# Designing a minibinder for an N-acetyltransferase domain

The binder covers a patch of helices and loops, edged by a strand, where aromatic and aliphatic side chains lie among several arginines. This surface belongs to an N-acetyltransferase domain-containing protein from Oscillatoriales.

Target sequence: MLAIRREAVDIVCPLIRGDYLFNPIEVTIKSPKSYRKAVYRIAQFFRREFDYDFAQYGYEGEENDPDCVAFLWIHPEAGARGKEFQVPCIGACCFRLRQSGYALQWIWIHPYFRRQGLLSEAWTKFRDRFGEFDVDRPLSDAMKAFLNKQSVGARHD

Starting minibinder, 84 residues: MKVDPEVFLIVLDYAYYDEDPNEENVKETKKALKELAKQSGIELDYDVDELNEGQLFVAAMELEHIVLKYLSEEELEYYKERVK

Predicted structure:
């Protein structure tokens, strides 16, 4: 009998362990170090794609930022299979507290998983958590398209 | 599919483990990406030589993700041992 299907992403993406994980997973300074480290590794992917010199997230020591609330996405098919399994993280974002409220500072989803509605599914939770929030510039073409779709939909309803 | 481990690791390292690749890494990775696609029987819908570094990063991640899905458990363990 074939074992449970193995997802190979676990050798290339950061791993976390937890019970009943549902996307997106909120990560704060009170979260386990492994969760914060996973956000940091995804921030490195963000800077690689968009040509920044440094990751826009700190997870250790004085680099912990109490004004930052991050979120992780795990592989959509990973589900809560039990405590003995680690699950790969395939995306992250960071909200940063500004004078006017929270702003979405950056977001990165692994390219293979981008057209699967992960941000759309999370957007309601972000609105519930932060209310109205800004999105930091510059915007990727994908983010511009996403925001336009949200605006047009609201206006026509 | 028969994939040369050296070729696979060059693309893997660039996509997931190299934090600050230089111009020589980029040139090496472009060559390896084309070879990896050929060895894997995957047709690319872009010209690798025309990619900038961010586009190359995305392309490398996508191709490695596809190839990773077809590896045996023994091959996955081999590559897991070779990465940090």
């Amino acid at each position: 009998m074939l074992a449970i299907r193995r997802e190979a992403v676990d050798i290339v993406c950061p791993l976390i362990r937890g019970d009943y994980l549902f996307n997106p997973i909120e990560v704060t300074i009170k979260s386990p170090k492994s969760y914060r480290k996973a956000v940091y590794r995804i921030a490195q992917f963000f800077r690689r794609e968009f040509d920044y010199d440094f990751a826009q997230y700190g997870y250790e020591g004085e680099e912990n930022d109490p004004d930052c609330v991050a979120f992780l996405w795990i592989h959509p098919e990973a589900g809560a299979r039990g405590k003995e399994f680690q699950v790969p993280c395939i995306g992250a974002c960071c909200f940063r507290l500004r004078q006017s409220g929270y702003a979405l500072q950056w977001i990165w989803i692994h390219p293979y998983f981008r057209r699967q509605g992960l941000l759309s599914e999370a957007w309601t939770k972000f609105r519930d958590r932060f209310g109205e929030f800004d999105v930091d510039r510059p915007l990727s073409d994908a983010m511009k398209a996403f925001l336009n779709k949200q605006s047009v939909g609201a206006r026509h309803d | 599919m028969k994939v040369d481990p050296e070729v696979f690791l060059i693309v893997l390292d660039y996509a997931y483990y190299d934090e600050d690749p230089n111009e020589e890494n980029v040139k090496e990775t472009k060559k390896a990406l084309k070879e990896l696609a050929k060895q894997s029987g995957i047709e690319l819908d872009y010209d690798v030589d025309e990619l900038n570094e961010g586009q190359l990063f995305v392309a490398a991640m996508e191709l490695e993700h596809i190839v990773l899905k077809y590896l045996s458990e023994e091959e996955l363990e081999y590559y897991k041992e070779r990465v940090k």

All structures and binding outcomes here come from computational prediction, and none is measured. Each mutant is built on the current lead, initially the starting design, and compared with it. Replacements are always in the binder and come in threes, so their individual effects can only be inferred.

## The first helix and its loop

Q: Do L12Y, D18F and E19S weaken predicted binding?

A: Yes, severely. In the lead, binder Leu12 only grazes target Val12, while binder Asp18 and Glu19 have no lasting partners. The mutant cannot be placed on the target with confidence. Added bulk or the loss of two acids near an arginine-rich surface might matter, but the contacts do not settle it.

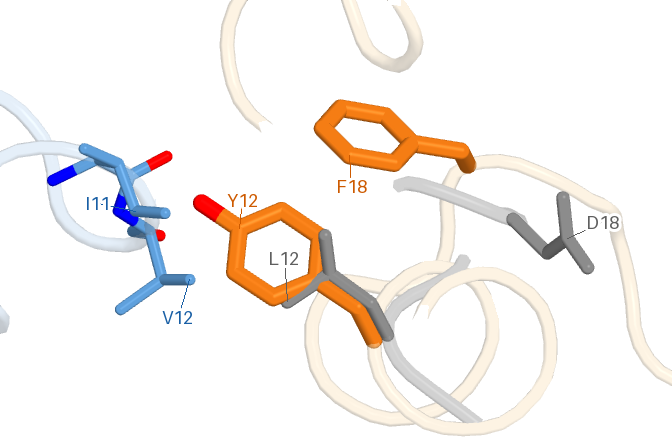
D18F and L12Y are laid onto the earlier pose near target Ile11 and Val12, with old side chains gray, new ones orange and target residues blue. Throughout, dashed lines are the polar contacts of just the one model drawn; the text goes by what most predictions agree on, which may be fewer bonds.

## The third and fourth helices

Q: F57R, E62R and E77A would impair recognition of the target in the model. True?

A: True, recognition would be impaired. In the third helix, binder Phe57 lies against target Phe45, Arg48 and Glu49, and binder Glu62 against target Pro111. The mutant adopts a different pose, with its Arg57 on target Leu15 and its Arg62 on target Tyr112. Binder position 77 has no stable contact either way. Trading an aromatic ring for a positive charge beside a target arginine plausibly unsettles the original fit.

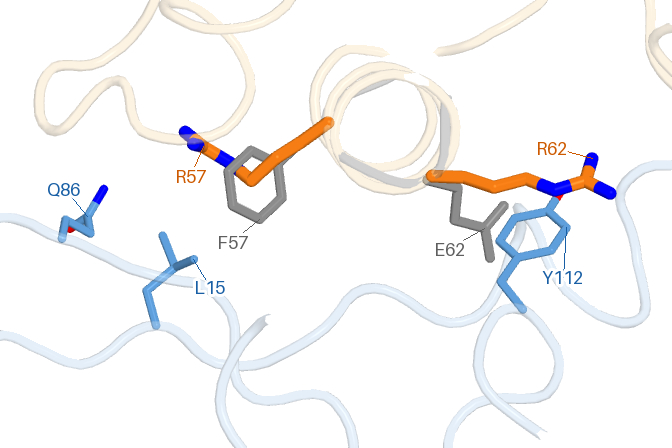
F57R and E62R are shown with target Leu15, Gln86 and Tyr112, the old binder laid onto the new pose.

Q: Is the E19K, L76G, V83T mutant predicted to be a stronger or weaker binder than the current lead?

A: Weaker. Glycine removes the fourth-helix side chain that rested on target Ala8 and may make that helix less stable. Binder Lys19 skims target Arg48, and binder position 83 still only brushes target Ile11. The pose shifts: binder Ala15 gains a backbone hydrogen bond to target Arg48, but binder Asp20 loses its salt bridge with target Arg47.

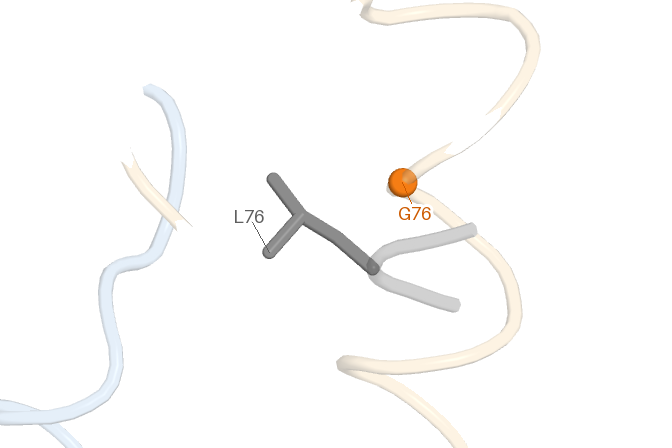
L76G is shown with the old binder laid onto the new pose and no target residue near enough to draw.

## Around the target's His110 and Tyr112

Q: Do E64G, H65F and V83I compromise predicted recognition of the target?

A: No, recognition improves, and all three replacements enter the current lead. Binder His65, in the third helix, meets target His110, Tyr112 and Phe113. Phenylalanine keeps these partners and adds target Ala8, Val9 and Val12, suggesting that a larger, nonpolar ring suits this largely hydrophobic site. Binder position 64 stays out of contact and 83 stays marginal.

Elsewhere, binder Tyr16 gains a backbone hydrogen bond to target Arg41, and binder Glu77 forms a salt bridge with target Arg6, though binder Leu76 leaves target Ala8. The gain belongs to the set as a whole.

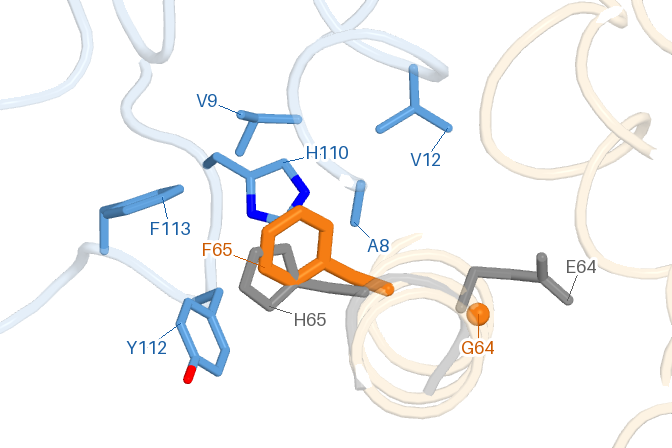
H65F and E64G are shown with target Ala8, Val9, Val12, His110, Tyr112 and Phe113.

Q: In the computational model, do M61E, F65N and L71M tighten or loosen the complex?

A: They loosen it drastically. In the lead, binder Met61 nestles against target Phe45 and Trp108, binder Phe65 fills its hydrophobic site, and binder loop residue Leu71 grazes target Arg5. No reliable pose emerges for the mutant. Burying a charge and a small polar amide against these nonpolar surfaces is probably costly.

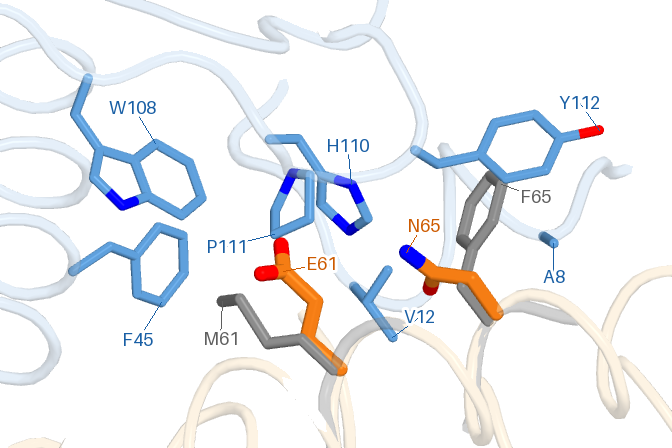
F65N and M61E are laid onto the earlier pose near target Ala8, Val12, Phe45, Trp108, His110, Pro111 and Tyr112.

Q: Would you keep the D18E, E53D, F65Y mutant or drop it?

A: Keep it; predicted binding improves, making it the current lead. Binder Tyr65 retains the phenylalanine's partners except target Val12, which binder Leu68 picks up. Binder Ile66 gains target Tyr112, while binder Tyr16 loses its backbone bond to target Arg41. Binder position 18 keeps a backbone hydrogen bond to target Arg48, and 53 remains out of contact. The site appears to tolerate a hydroxyl, but no single replacement clearly explains the gain.

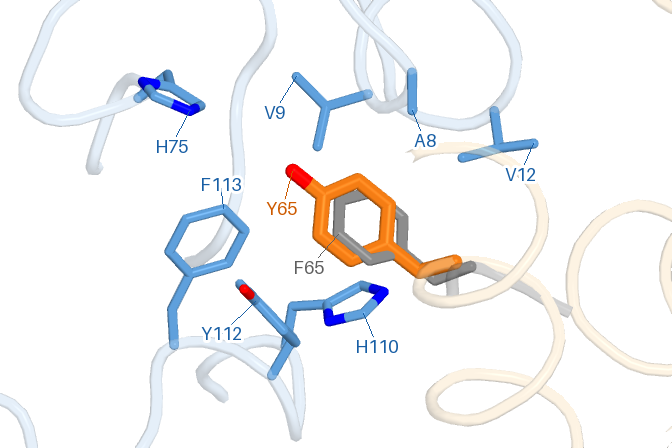
F65Y is shown with target Ala8, Val9, Val12, His75, His110, Tyr112 and Phe113.

## Beside the target's Pro111

Q: Do E62Q, Y65F and S72D weaken predicted binding?

A: Yes, by a wide margin. Binder Gln62 still touches target Pro111, and position 72 has no steady partner before or after. The pose shifts, with binder Phe65 regaining target Val12 but losing Ala8, and binder Ile66 leaving target Tyr112. Phenylalanine has served in an earlier lead, so suspicion falls more on the charge removed at 62 or added at 72.

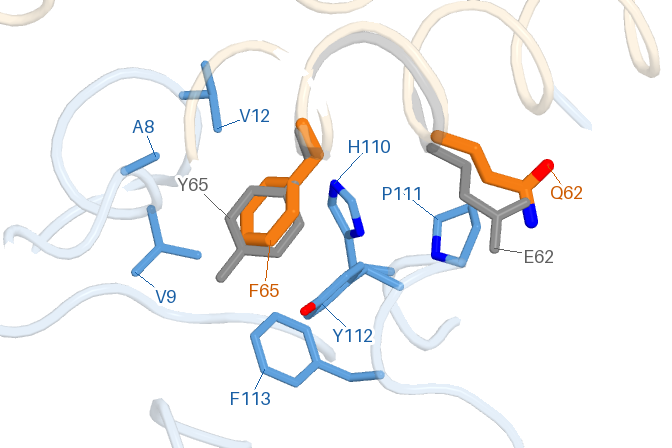
Y65F and E62Q are shown with target Ala8, Val9, Val12, His110, Pro111, Tyr112 and Phe113.

Q: Y17E, E62D and Y65F would impair modelled recognition of the target. True?

A: Not true; recognition would improve, and this mutant becomes the current lead. Binder Phe65 now reaches both Ala8 and Val12 of the target, and binder Asp62 stays on target Pro111 while preserving the negative charge. In the binder's loop, Glu17 gives up the tyrosine's hydrogen bond to the backbone of target Ile11 and lightly touches target Arg41 and Arg48, where an acid should be welcome.

Binder Tyr16 recovers its bond to target Arg41, and binder Leu76 gains target Glu7, although binder Glu18 and Glu19 lose backbone hydrogen bonds. Y65F has now appeared with opposite outcomes, so the accompanying replacements matter.

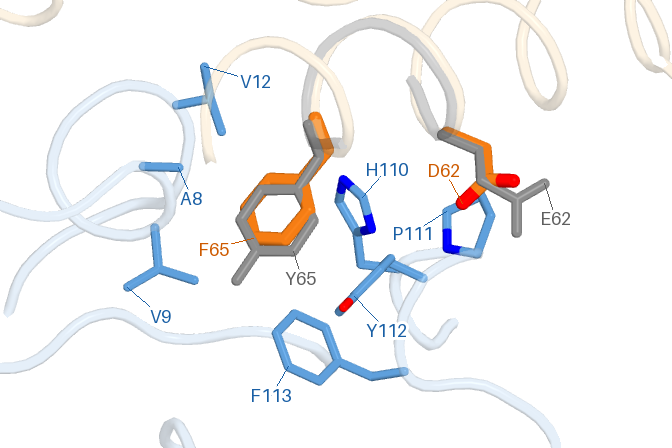
Y65F and E62D are shown with target Ala8, Val9, Val12, His110, Pro111, Tyr112 and Phe113.

Q: Is the E18D, D62Y, K80L mutant expected to bind more strongly or more weakly than the current lead?

A: Much more weakly. Locally, the changes look attractive: binder Asp18 forms a salt bridge with target Arg41, binder Tyr62 adds target Tyr112 to Pro111, and binder Leu80 keeps target Ile11 while removing a positive charge near target Arg6. Yet the pose moves, pulling binder Phe65 off target Ala8 and Val12, and binder Leu76 off target Glu7. The new contacts seem not to repay that displacement.

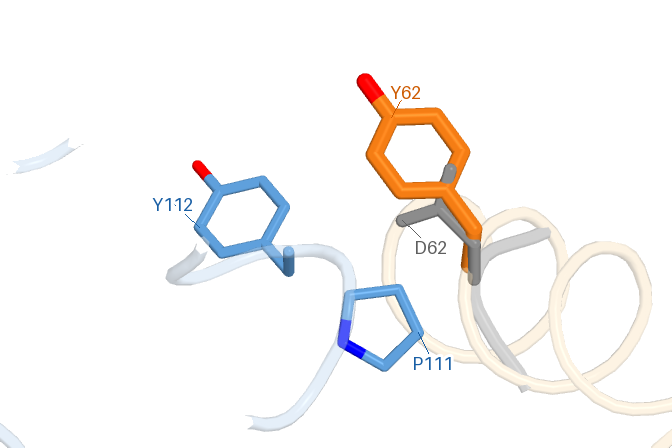
D62Y is shown with target Pro111 and Tyr112.

## Near the target's N-terminus

Q: Do Y14F, F65Y and K84R compromise recognition in the prediction?

A: Yes, recognition is compromised. Binder position 14, in the first helix, keeps its backbone hydrogen bond to target Arg48. Binder Tyr65 again misses target Val12, and binder Leu76 loses target Glu7. The binder's last residue, previously free, now puts an arginine near target Arg41. Since F65Y earlier accompanied an improvement, this repulsion may be part of the cost.

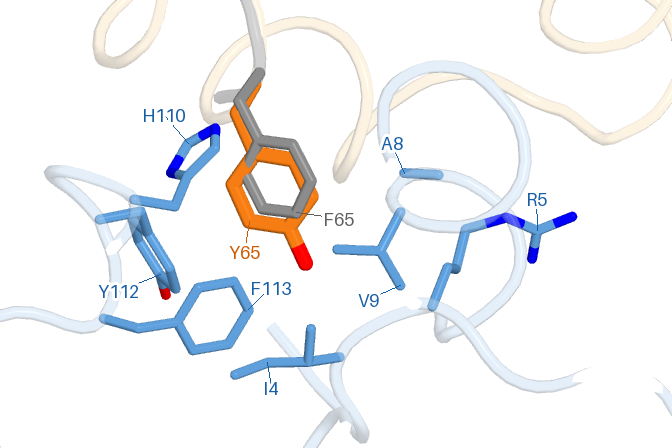
F65Y is shown with target Ile4, Arg5, Ala8, Val9, His110, Tyr112 and Phe113.

Q: Do D62Q, K69Q and E81K tighten or loosen the modelled complex?

A: They loosen it greatly. Binder position 69 leaves target Tyr112 to touch target Leu2 and hydrogen-bond with Arg5, and binder Tyr70 and Leu71 join it there. Meanwhile, binder Met61, Phe65 and Ile66 lose target Pro111, Ala8 and Tyr112, respectively. Binder Gln62 stays on target Pro111, and position 81 remains unengaged. Contacts at the edge apparently substitute poorly for central packing.

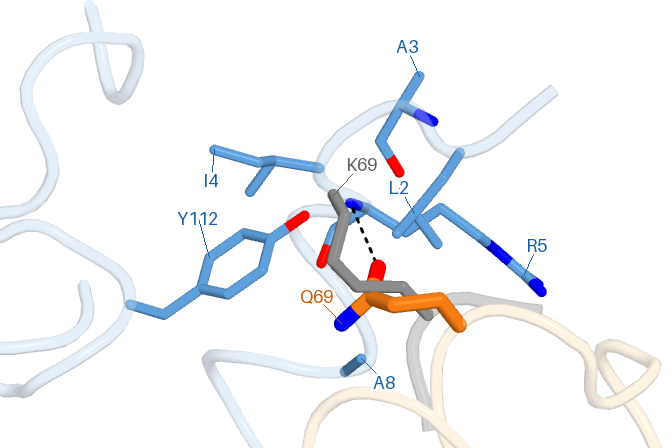
K69Q is shown with target Leu2, Ala3, Ile4, Arg5, Ala8 and Tyr112.

## Along the third helix and its flanks

Q: Would you keep or drop the D20T, F57E, L68M mutant?

A: Drop it; predicted binding suffers badly. Threonine cannot make binder Asp20's salt bridge with target Arg47. Glutamate replaces the ring lying on target Phe45, Arg48 and Glu49, potentially setting acid against acid. Methionine replaces the leucine on target Ala8. The model finds no trustworthy pose, so these explanations remain tentative.

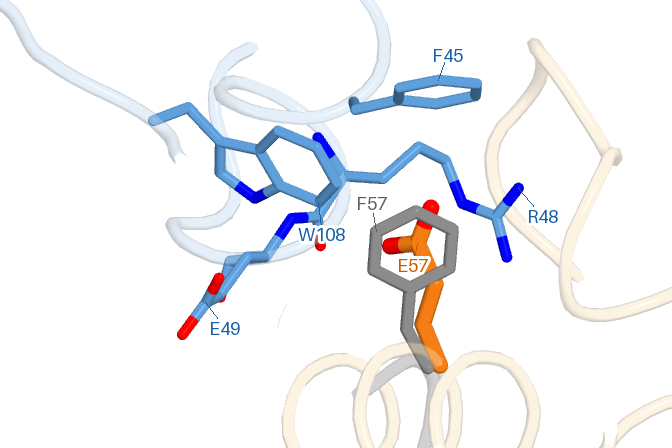
F57E is laid onto the earlier pose near target Phe45, Arg48, Glu49 and Trp108.

Q: Do Y14H, K69M and E77S weaken binding in the model?

A: Yes, substantially. Binder His14 keeps the backbone bond to target Arg48, and binder Met69 stays on target Tyr112. Binder Ser77, however, loses the salt bridge with target Arg6, and binder Leu76 slides from target Glu7 to Ala8. The bridge may steady the fourth helix, though these modest changes do not fully explain so large a drop.

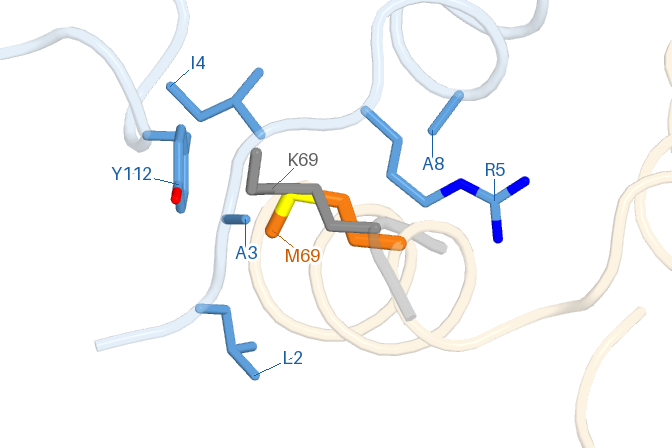
K69M is shown with target Leu2, Ala3, Ile4, Arg5, Ala8 and Tyr112.

Q: E18R, F57Y and V58G would impair predicted recognition. True?

A: True, and heavily so. Binder position 18 turns positive beside target Arg41, position 57 gains a hydroxyl near target Phase-neighboring residues Phe45, Arg48 and Glu49, and position 58 loses the side chain resting on target Glu49 and Pro111. No dependable pose results. Repulsion and lost packing are both plausible, so the tyrosine cannot be judged alone.

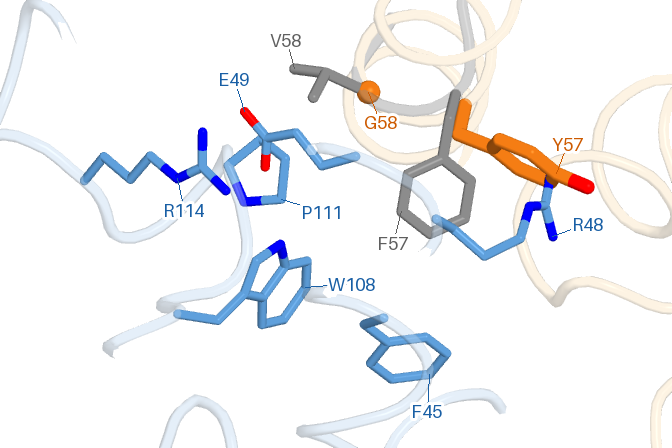
F57Y and V58G are laid onto the earlier pose near target Phe45, Arg48, Glu49, Trp108, Pro111 and Arg114.

Q: Is the Y14E, F65Q, K80I mutant a stronger or weaker predicted binder than the current lead?

A: Far weaker. Binder Glu14 and Glu18 gain salt bridges with target Arg48 and Arg41, respectively, and binder Ile80 keeps target Ile11. But binder Gln65 holds only target Val9, His110 and Tyr112, losing Ala8, Val12 and Phe113, while binder Pro21 and Leu76 also lose packing. Extra ion pairs seemingly cannot replace the ring.

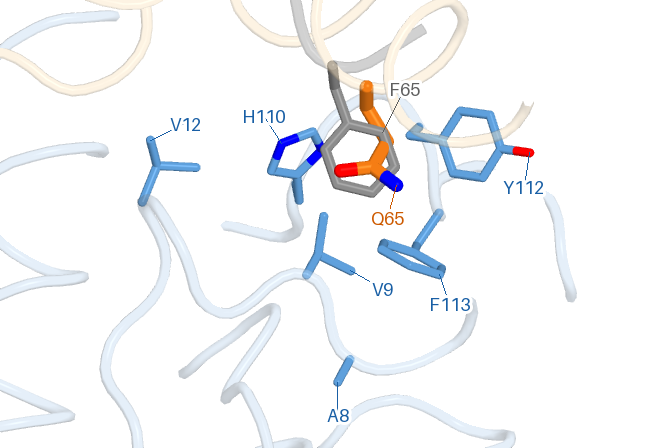
F65Q is shown with target Ala8, Val9, Val12, His110, Tyr112 and Phe113.

## What this surface favors

The best design is the Y17E, E62D, Y65F mutant. Relative to the start, it carries Y17E, D18E, E53D, E62D, E64G, H65F and V83I, and it is predicted to bind far better, with a confidently modelled interface.

Final sequence: MKVDPEVFLIVLDYAYEEEDPNEENVKETKKALKELAKQSGIELDYDVDELNDGQLFVAAMDLGFIVLKYLSEEELEYYKERIK

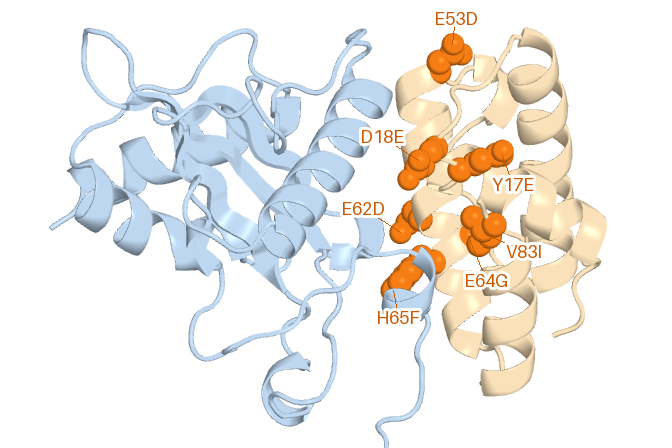
The whole final complex is shown with the target pale blue, the binder pale orange and side chains that differ from the start as orange spheres.

The predictions favor a hydrophobic face on the binder's third helix. Position 65 suits phenylalanine or tyrosine, bridging the target's Ala8 and Val9 to its His110, Tyr112 and Phe113. Binder Phe57, Val58 and Met61 together cover target Phe45, Trp108 and Pro111. Every lead has an acid at binder position 62, although its contacts do not reveal why. At the flanks, the models favor binder Asp20 and Glu77 paired with target Arg47 and Arg6, and binder Leu76 for packing.

The predictions argue against polar amides at 65, charges at 57 or 61, glycine in place of packing side chains, and new positive charges near the target's arginines. They also disfavor extra peripheral contacts that come at the expense of central packing.